The surface this antibody Fv covers on Drosophila melanogaster translation machinery-associated protein 16 homolog is a mostly helical patch where aliphatic side chains lie among basic and polar ones. All structures and outcomes here are computed, by comparing predicted interfaces, and none is measured.

Target: MTNLRKELEKCKHPNSRKTKALGKKARRQNNKHKVRLGHAIKSNITGEKLSWFLGQIDEGRTEPLRPQELEDLIELYFTRFDEELEQINLKQSIGKHRANQHAARKDVITMTLEKERNEFRTGGLELMNLCDPLKLKMLRDWDGSALSVQHLKLDLVSYNMLQRLKEQSKKKETSEQMET

Starting binder: VH: EVQLVETGGGVVQPGRSLRLSCAASGFTFSSHDMHWVRQAPGKGLEWYAVINYDGSTKYYARSVKGRFTISRDNSKNTLYLQMNSLRAEDTAVYYCAKDLHFLGMDVWGQGTTVTVSS VL: DVVMTQSPLSLSVTLGQPASISCRSSQSLVFASGNTSLNWFQQRPGQSPRRLLYEVSNRDSGVPDRFSGSGSGTDFTLKISRVEADDVGVYYCMQGTRYPYTFGQGTKLEIK

The predicted pose of the binder on its target:
């Protein structure tokens, strides 16, 4: 089993004949590694997102989240870049000729949040439905590794799904009151 | 050649006000952001405020926000710090410092001493 | 706010010997894709601070090459290859990556 990255790490002279040959070999394998790298990047992004949500839940909590709690947590997740955006805006407003400082990063943040908000309002964000006690347990049992995140069965959590869950809770409460 | 000279320090009672000035020379003052930093007796350095090169943007440490106002007059090459509602813990040497392109505070003044005591 | 922690807080060194001062930040000083604004200052007894290094490792004009800076992320070091009598004073690291700017506690350098 040949690890091309490991071989490149052994080469300390970038212009050597060996290093140039390894570079050509690496380019030919590039398309296969681009697909694998793309999967690894997605797993890392998903893993960081799930870790963020897990970190917001008290370690002693065993009951699932109420639908409103999950909605509030998702809205909180959308604010995760507020401090960074504040710093970018300050840096852009201080110093001569700095209006475009970090503009690319600001654009990436803006586009990411717009995409995520649209997903939440339409087909759903790719999350674990923490209103389901089995999903909460699965998230707590997860080792935090990007490699194992692919084995978690994610849900599409949407605004409309959460509103339906809230209405189900109200119906249950109304039925119980009518029994008396 | 590049010089910053602070003035306006002195002894004041708690609750009173002082205005510090920082006179700049040897560089294009209107192209530089300016900072105030203080050092309590026997203590370390504490950053307090920055003002943009044209005065349009100001930012303050949370401990002094609302009490201190940074300002500048580019026609006079002078930076100001208005200090209101002074407290004993504001006792310190106050330094002004210049900054170009966020490279940090490269030139500092000699400092002016503010003593707040009953 | 970013907390900057220096170690040691006091250092006694024999003339001609090396000295090393550590500075650690509570958050990574890598912000967006910008430069790391980690600066070092020297304050000799009775004087105002003087910047020695900016952006981790760049020496200011007039700073001897026996002063060097290194580090990344959260861990930074100021080194003096051969301590001289004029090096007595307090050394501060400062981060300018995030507002508010914050200093370390200072490291007092003495000649033994």
């Amino acid at each position: 089993m040949t690890n091309l990255r490991k071989e490149l790490e052994k080469c300390k002279h970038p212009n050597s004949r060996k290093t140039k040959a390894l570079g050509k070999k690496a380019r030919r394998q590039n398309n296969k590694h681009k697909v694998r790298l793309g999967h690894a990047i997605k797993s890392n992004i998903t893993g960081e997102k799930l870790s963020w949500f897990l970190g917001q839940i008290d370690e002693g909590r065993t009951e699932p989240l109420r639908p409103q709690e999950l909605e509030d947590l998702i809205e909180l997740y959308f604010t995760r870049f507020d401090e960074e955006l504040e710093q970018i805006n300050l840096k852009q407003s201080i110093g001569k000729h700095r209006a475009n400082q970090h503009a690319a990063r600001k654009d990436v943040i803006t586009m990411t949040l717009e995409k995520e908000r649209n997903e939440f309002r339409t087909g759903g964000l790719e999350l674990m439905n923490l209103c389901d006690p089995l999903k909460l347990k699965m998230l707590r049992d997860w080792d935090g590794s990007a490699l194992s995140v692919q084995h978690l069965k994610l849900d599409l959590v949407s605004y409309n799904m959460l509103q339906r869950l809230k209405e189900q809770s109200k119906k249950k409460e109304t039925s119980e009151q009518m029994e008396t | 050649e590049v010089q910053l000279v602070e003035t306006g320090g002195g002894v004041v009672q708690p609750g009173r006000s002082l205005r510090l000035s920082c006179a700049a020379s040897g560089f294009t003052f209107s192209s530089h952001d300016m900072h105030w930093v203080r050092q309590a007796p026997g203590k370390g350095l504490e950053w307090y405020a920055v003002i943009n090169y044209d005065g349009s943007t100001k930012y303050y440490a949370r401990s002094v926000k609302g009490r201190f106002t940074i300002s500048r007059d580019n026609s006079k090459n002078t930076l100001y710090l208005q200090m209101n509602s002074l407290r004993a813990e504001d006792t310190a040497v106050y330094y002004c410092a210049k900054d170009l392109h966020f490279l940090g505070m490269d030139v500092w003044g000699q400092g002016t001493t503010v003593t707040v005591s009953s | 706010d970013v907390v900057m922690t220096q170690s040691p807080l006091s250092l006694s060194v024999t003339l001609g010997q090396p000295a090393s001062i550590s500075c650690r930040s509570s958050q990574s000083l890598v912000f967006a894709s910008g430069n790391t604004s980690l600066n070092w200052f020297q304050q000799r007894p009775g004087q105002s601070p003087r910047r020695l290094l900016y952006e981790v490792s760049n020496r200011d004009s007039g700073v001897p090459d026996r002063f060097s800076g290194s580090g990344s992320g959260t861990d930074f070091t100021l080194k003096i290859s051969r301590v001289e009598a004029d090096d007595v004073g307090v050394y501060y690291c400062m981060q300018g990556t995030r507002y508010p700017y914050t200093f370390g506690q200072g490291t007092k350098l003495e000649i033994k």

Numbering runs sequentially along each chain, not by an antibody scheme. Each round makes replacements in the running best, initially the starting binder.

Round 1. Heavy-chain Tyr59 in CDR-H2 rests on target Leu90, and light-chain Phe31 in CDR-L1 lies against target Glu84, Gln87, Ile88, Lys91 and His102. Does heavy-chain Y59N/light-chain F31N improve binding?

Result: No, predicted binding is worse, and the variant has no reliable pose. Losing two aromatic surfaces probably costs packing, though their shares cannot be separated.

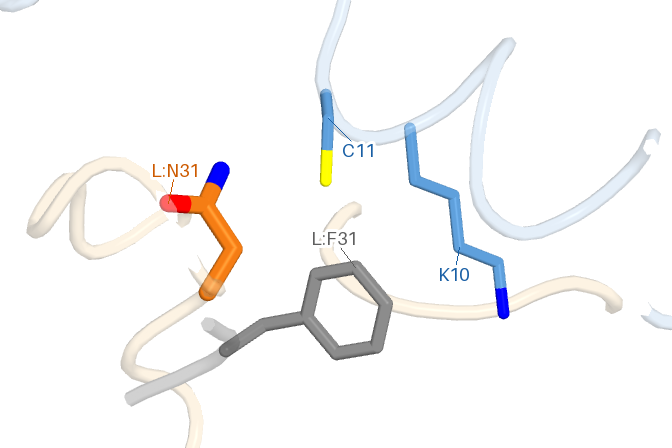
Light-chain F31N near target Lys10 and Cys11, with the old binder overlaid on the new pose (old side chain gray, new orange, target blue). Here and below, any dashes link polar atoms that lie close in one sampled model; some don't hold up in repeat predictions, and the text doesn't count them.

Round 2. Heavy-chain Phe102 in CDR-H3 contacts target Lys91, Ile94 and Arg98; light-chain Ser33, unlike nearby Phe31, has no steady partner. True or false: heavy-chain F102D/light-chain F31N/S33Y would outperform the running best.

Result: False, a tie is predicted, and the starting binder stays. In a shifted pose, heavy-chain Asp102 forms a salt bridge with target Lys91. Light-chain Asn31 makes little contact, but light-chain Tyr33 hydrogen-bonds to the target backbone from Gln101 to Ala103. Polar gains may offset lost packing.

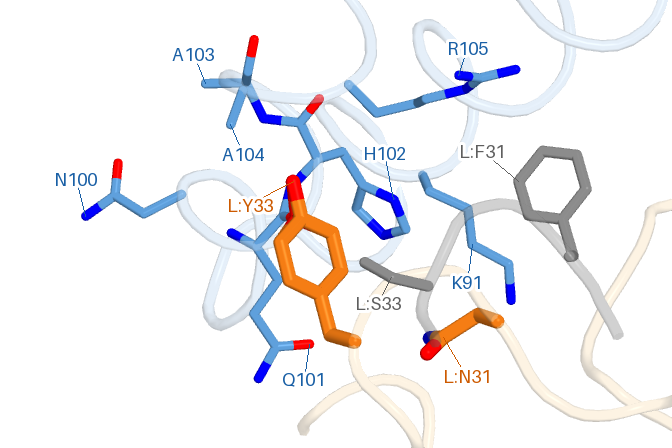
Light-chain F31N/S33Y with target Lys91 and Asn100 through Arg105.

Round 3. Heavy-chain Asn52 and Thr57 in CDR-H2 hydrogen-bond to the target's Ser93 backbone and touch its Ile94, while light-chain Ser33 is free. Imagine a version differing only by heavy-chain N52E/T57K/light-chain S33E. How would its affinity compare?

Result: Predicted affinity is lower, with no dependable pose, so the variant is dropped. Long, charged side chains may fit poorly where CDR-H2 approaches the target closely.

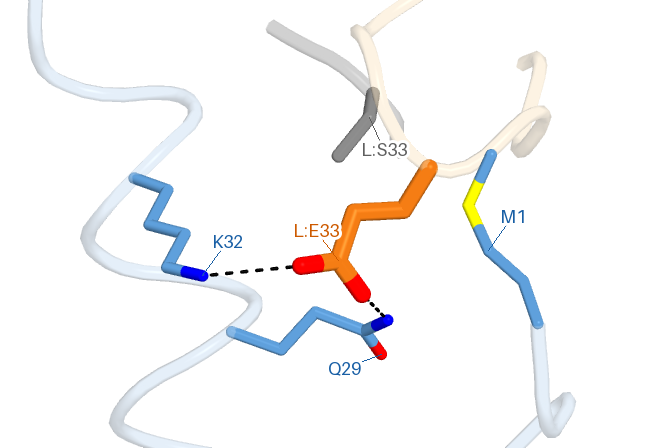
Light-chain S33E near target Met1, Gln29 and Lys32, with the old binder overlaid on the new pose.

Round 4. Heavy-chain Asp33 in CDR-H1 hydrogen-bonds to the target's Gly95 backbone, heavy-chain Phe102 covers target Lys91, Ile94 and Arg98, and light-chain Ser33 remains unpartnered. Is binding gained or reduced with heavy-chain D33G/F102T/light-chain S33D?

Result: Gained, by prediction, and this becomes the running best. Light-chain Asp33 hydrogen-bonds to target His102, and heavy-chain Thr102 meets target Lys91. Heavy-chain Gly33 only grazes target Ile94, but heavy-chain Ser31 and Tyr53 gain backbone-to-backbone hydrogen bonds with target Lys96 and Ile94, respectively, as some other bonds lapse. Smaller side chains may let the backbones approach, though no single replacement can be credited.

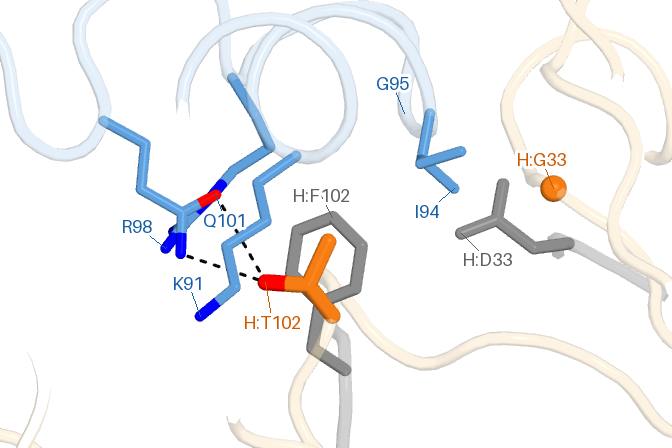
Heavy-chain D33G/F102T with target Lys91, Ile94, Gly95, Arg98 and Gln101.

Round 5. Heavy-chain Gly33 just reaches target Ile94. Would the heavy-chain G33I variant outcompete the running best?

Result: Plausibly not; they are modelled as evenly matched, and glycine stays. The isoleucine rests against target Ile94 and Gly95, but heavy-chain Ser31 loses its backbone pairing with target Lys96 while other hydrogen bonds form. The exchanges appear to cancel.

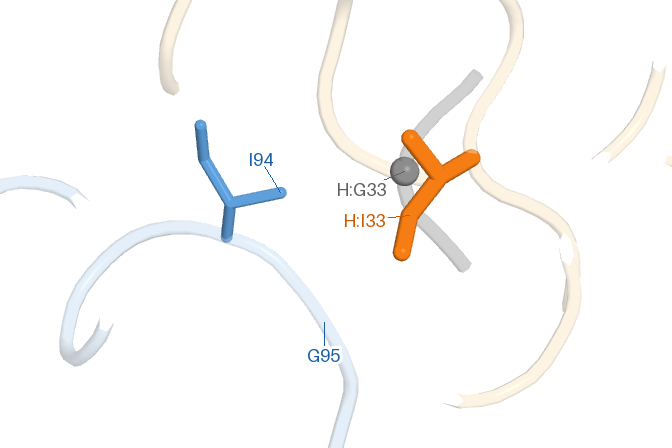
Heavy-chain G33I with target Ile94 and Gly95.

Round 6. Heavy-chain Leu103 in CDR-H3 makes no lasting target contact. Does heavy-chain L103Y improve binding?

Result: No, it is predicted to be roughly neutral, and leucine stays. Other binder residues gain bonds to target Ile94 and Arg98, but the tyrosine finds no partner, which may explain the tie.

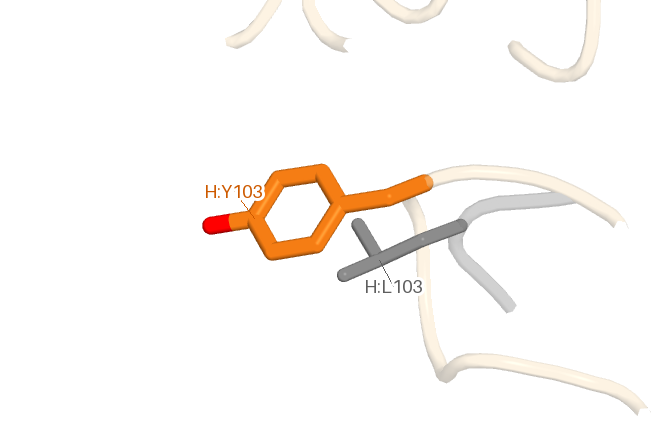
Heavy-chain L103Y, with no target residue near enough to draw.

Round 7. Light-chain Phe31 touches target Gln87, Ile88, Lys91 and His102, and light-chain Asp33 hydrogen-bonds to that histidine. True or false: light-chain F31R/D33S would outperform the running best.

Result: False, it is predicted to underperform by a wide margin and is dropped. It cannot be placed reliably. Removing a ring and an acid while adding positive charge probably suits this basic patch poorly.

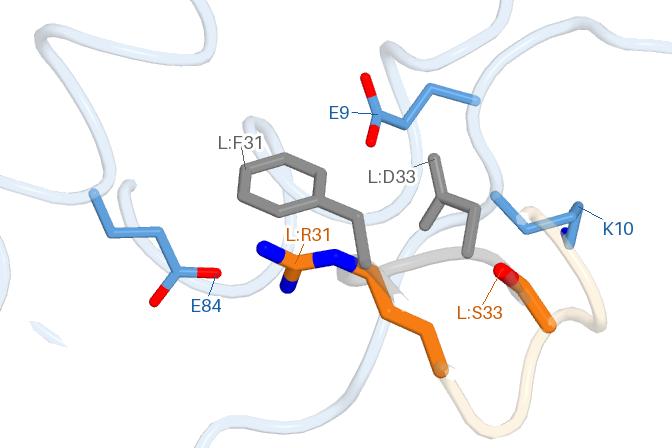
Light-chain F31R/D33S near target Glu9, Lys10 and Glu84, with the old binder overlaid on the new pose.

Round 8. Heavy-chain Leu103 still lacks a steady partner. Imagine a version differing only by heavy-chain L103Q. How would its affinity compare?

Result: Predicted affinity is comparable, so leucine remains. The glutamine merely brushes target Arg98, suggesting that polarity alone adds little here.

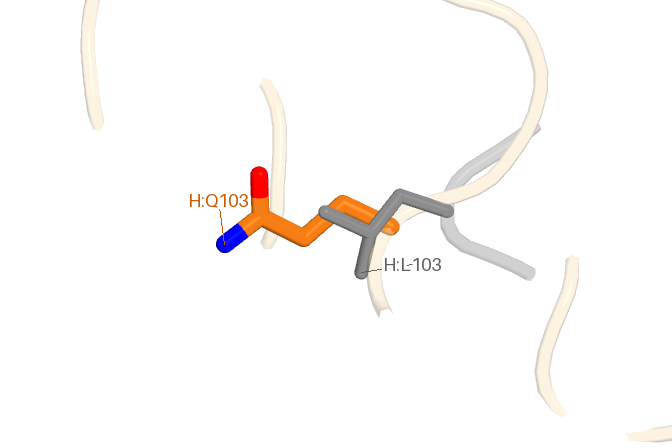
Heavy-chain L103Q, with no target residue near enough to draw.

Round 9. Is binding gained or reduced with heavy-chain L103E, at the same unengaged leucine?

Result: Gained, in the prediction, and the replacement is carried forward. The glutamate forms a salt bridge with the target's Arg98, hydrogen-bonds to its Gln101 and lies against its Lys91. Bonds also appear elsewhere, but similar ones accompany tyrosine and glutamine without benefit. Since glutamine is nearly the same shape, negative charge is the likely difference.

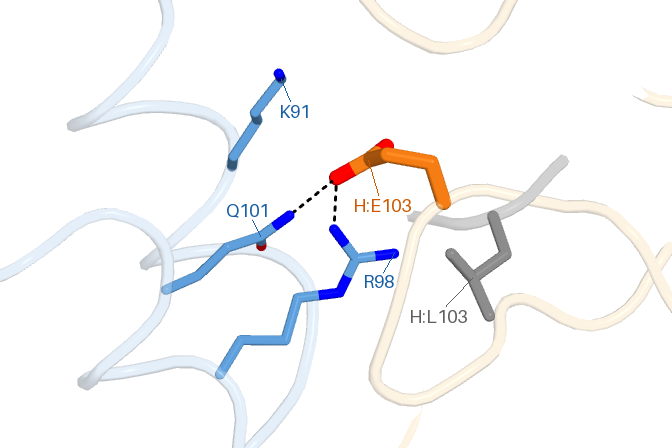
Heavy-chain L103E with target Lys91, Arg98 and Gln101.

Round 10. Heavy-chain Asn52 bonds to the target's Ser93 backbone and touches its Ile94; light-chain Asn35 in CDR-L1 leans on target His102. Would heavy-chain N52L/light-chain N35Q outcompete the running best?

Result: No, it is predicted to lose heavily and is set aside. Without a trustworthy pose, contacts cannot explain the loss; either bulkier side chain might crowd the interface.

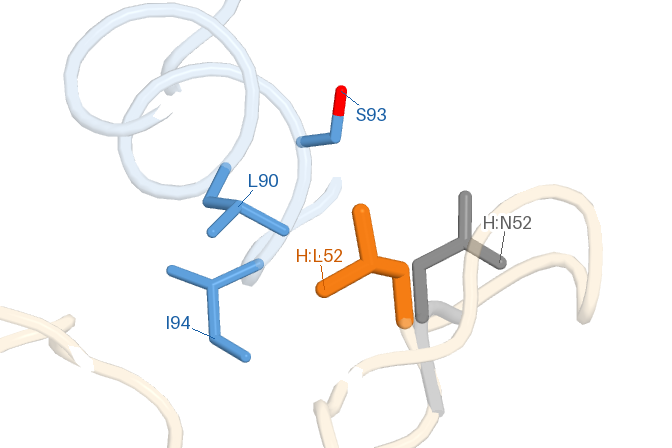
Heavy-chain N52L near target Leu90, Ser93 and Ile94, with the old binder overlaid on the new pose.

Round 11. Heavy-chain Asn52 still meets target Ser93 and Ile94. Does heavy-chain N52A improve binding?

Result: No, the computed effect is roughly neutral, and asparagine stays. Alanine keeps contact with target Ile94, while heavy-chain Thr57 picks up a hydrogen bond to target Ser93. The asparagine's own bond therefore seems dispensable.

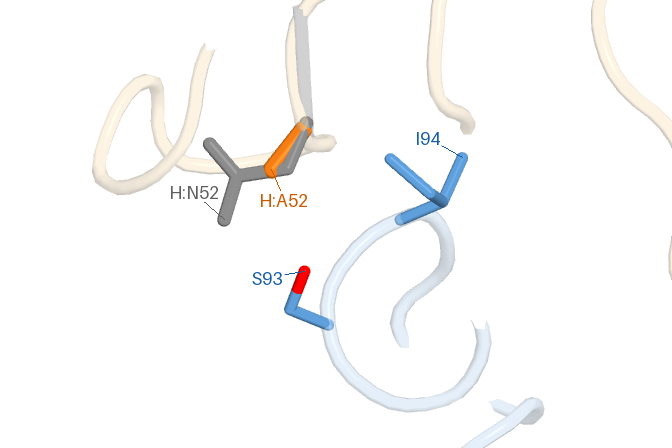
Heavy-chain N52A with target Ser93 and Ile94.

Round 12. Heavy-chain His32 in CDR-H1 skims target Ile94, and heavy-chain Asn52 contacts target Ser93 and Ile94. True or false: heavy-chain H32Y/N52S would outperform the running best.

Result: True, by a slight predicted margin, making it the running best. Heavy-chain Tyr32, Ser52 and Thr57 rest on target His97, Ile94 and Ser93, respectively. The new ring contact may help, but neither replacement is tested alone.

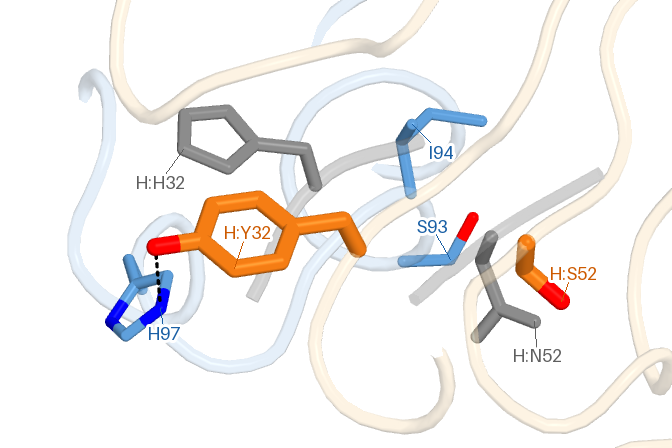
Heavy-chain H32Y/N52S with target Ser93, Ile94 and His97.

Round 13. In CDR-H3, heavy-chain His101 lightly touches target His97 and Arg98, while heavy-chain Glu103 engages target Lys91, Arg98 and Gln101. Imagine a version differing only by heavy-chain H101Q/E103D. How would its affinity compare?

Result: Expected affinity is roughly unchanged, and neither replacement is kept. Heavy-chain Gln101 hydrogen-bonds to the target backbone at Lys96 and His97, although heavy-chain Leu100 loses its bond to target Arg98. The aspartate forms salt bridges with target Lys91 and Arg98, so the shorter acid probably serves the same role.

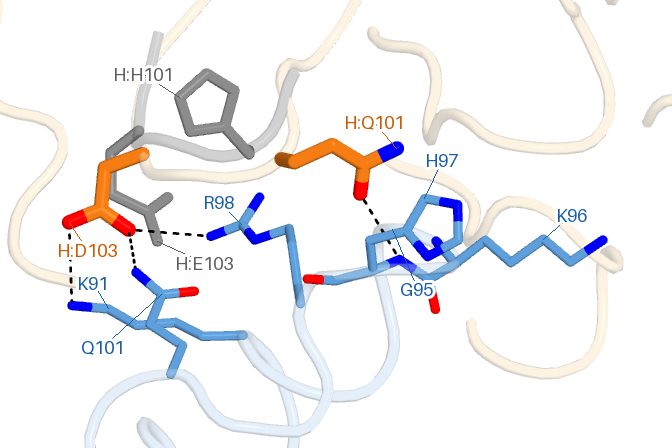
Heavy-chain H101Q/E103D with target Lys91, Gly95 through Arg98, and Gln101.

Round 14. Heavy-chain Tyr59 sits against target Leu90. Is binding gained or reduced with heavy-chain Y59W?

Result: Neither; predicted binding is about the same, and tyrosine stays. Tryptophan covers the same leucine while a few contacts elsewhere lapse, so the larger ring seems to offer nothing extra.

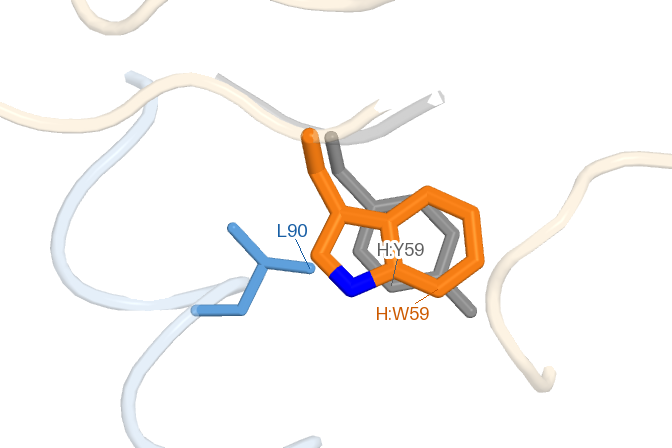
Heavy-chain Y59W with target Leu90.

The best design overall comes from round 12 and carries heavy-chain H32Y/D33G/N52S/F102T/L103E and light-chain S33D. It is predicted to bind far better than the starting binder, with moderate confidence in the modelled interface.

Final binder: VH: EVQLVETGGGVVQPGRSLRLSCAASGFTFSSYGMHWVRQAPGKGLEWYAVISYDGSTKYYARSVKGRFTISRDNSKNTLYLQMNSLRAEDTAVYYCAKDLHTEGMDVWGQGTTVTVSS VL: DVVMTQSPLSLSVTLGQPASISCRSSQSLVFADGNTSLNWFQQRPGQSPRRLLYEVSNRDSGVPDRFSGSGSGTDFTLKISRVEADDVGVYYCMQGTRYPYTFGQGTKLEIK

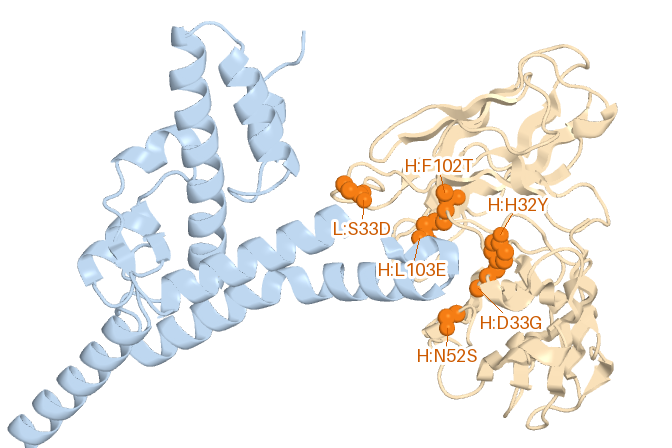
The whole final complex, target pale blue and binder pale orange, with side chains that differ from the start as orange spheres.

What does this target want from a binder? The predictions favor acids facing its basic surface. The clearest case is heavy-chain position 103, beside target Lys91 and Arg98, where glutamate helps and aspartate appears to substitute. Light-chain Asp33, against target His102, fits the pattern but is never tested alone.

Around target Ile94, the predictions favor compact side chains: serine or alanine at heavy-chain 52, and glycine at heavy-chain 33 together with threonine at 102, although isoleucine is tolerated at 33. This arrangement accompanies backbone pairing with target Ile94 and Lys96. Aromatic rings supply the surrounding packing, with light-chain Phe31 on target Ile88 and His102, heavy-chain Tyr32 on target His97, and heavy-chain Tyr59 (or tryptophan) and the unvaried light-chain Tyr99 on target Leu90.

What to avoid is less certain, because every losing variant combines replacements. The predictions disfavor bulkier or charged residues at heavy-chain 52, added positive charge in CDR-L1, and removing aromatic contacts without supplying others.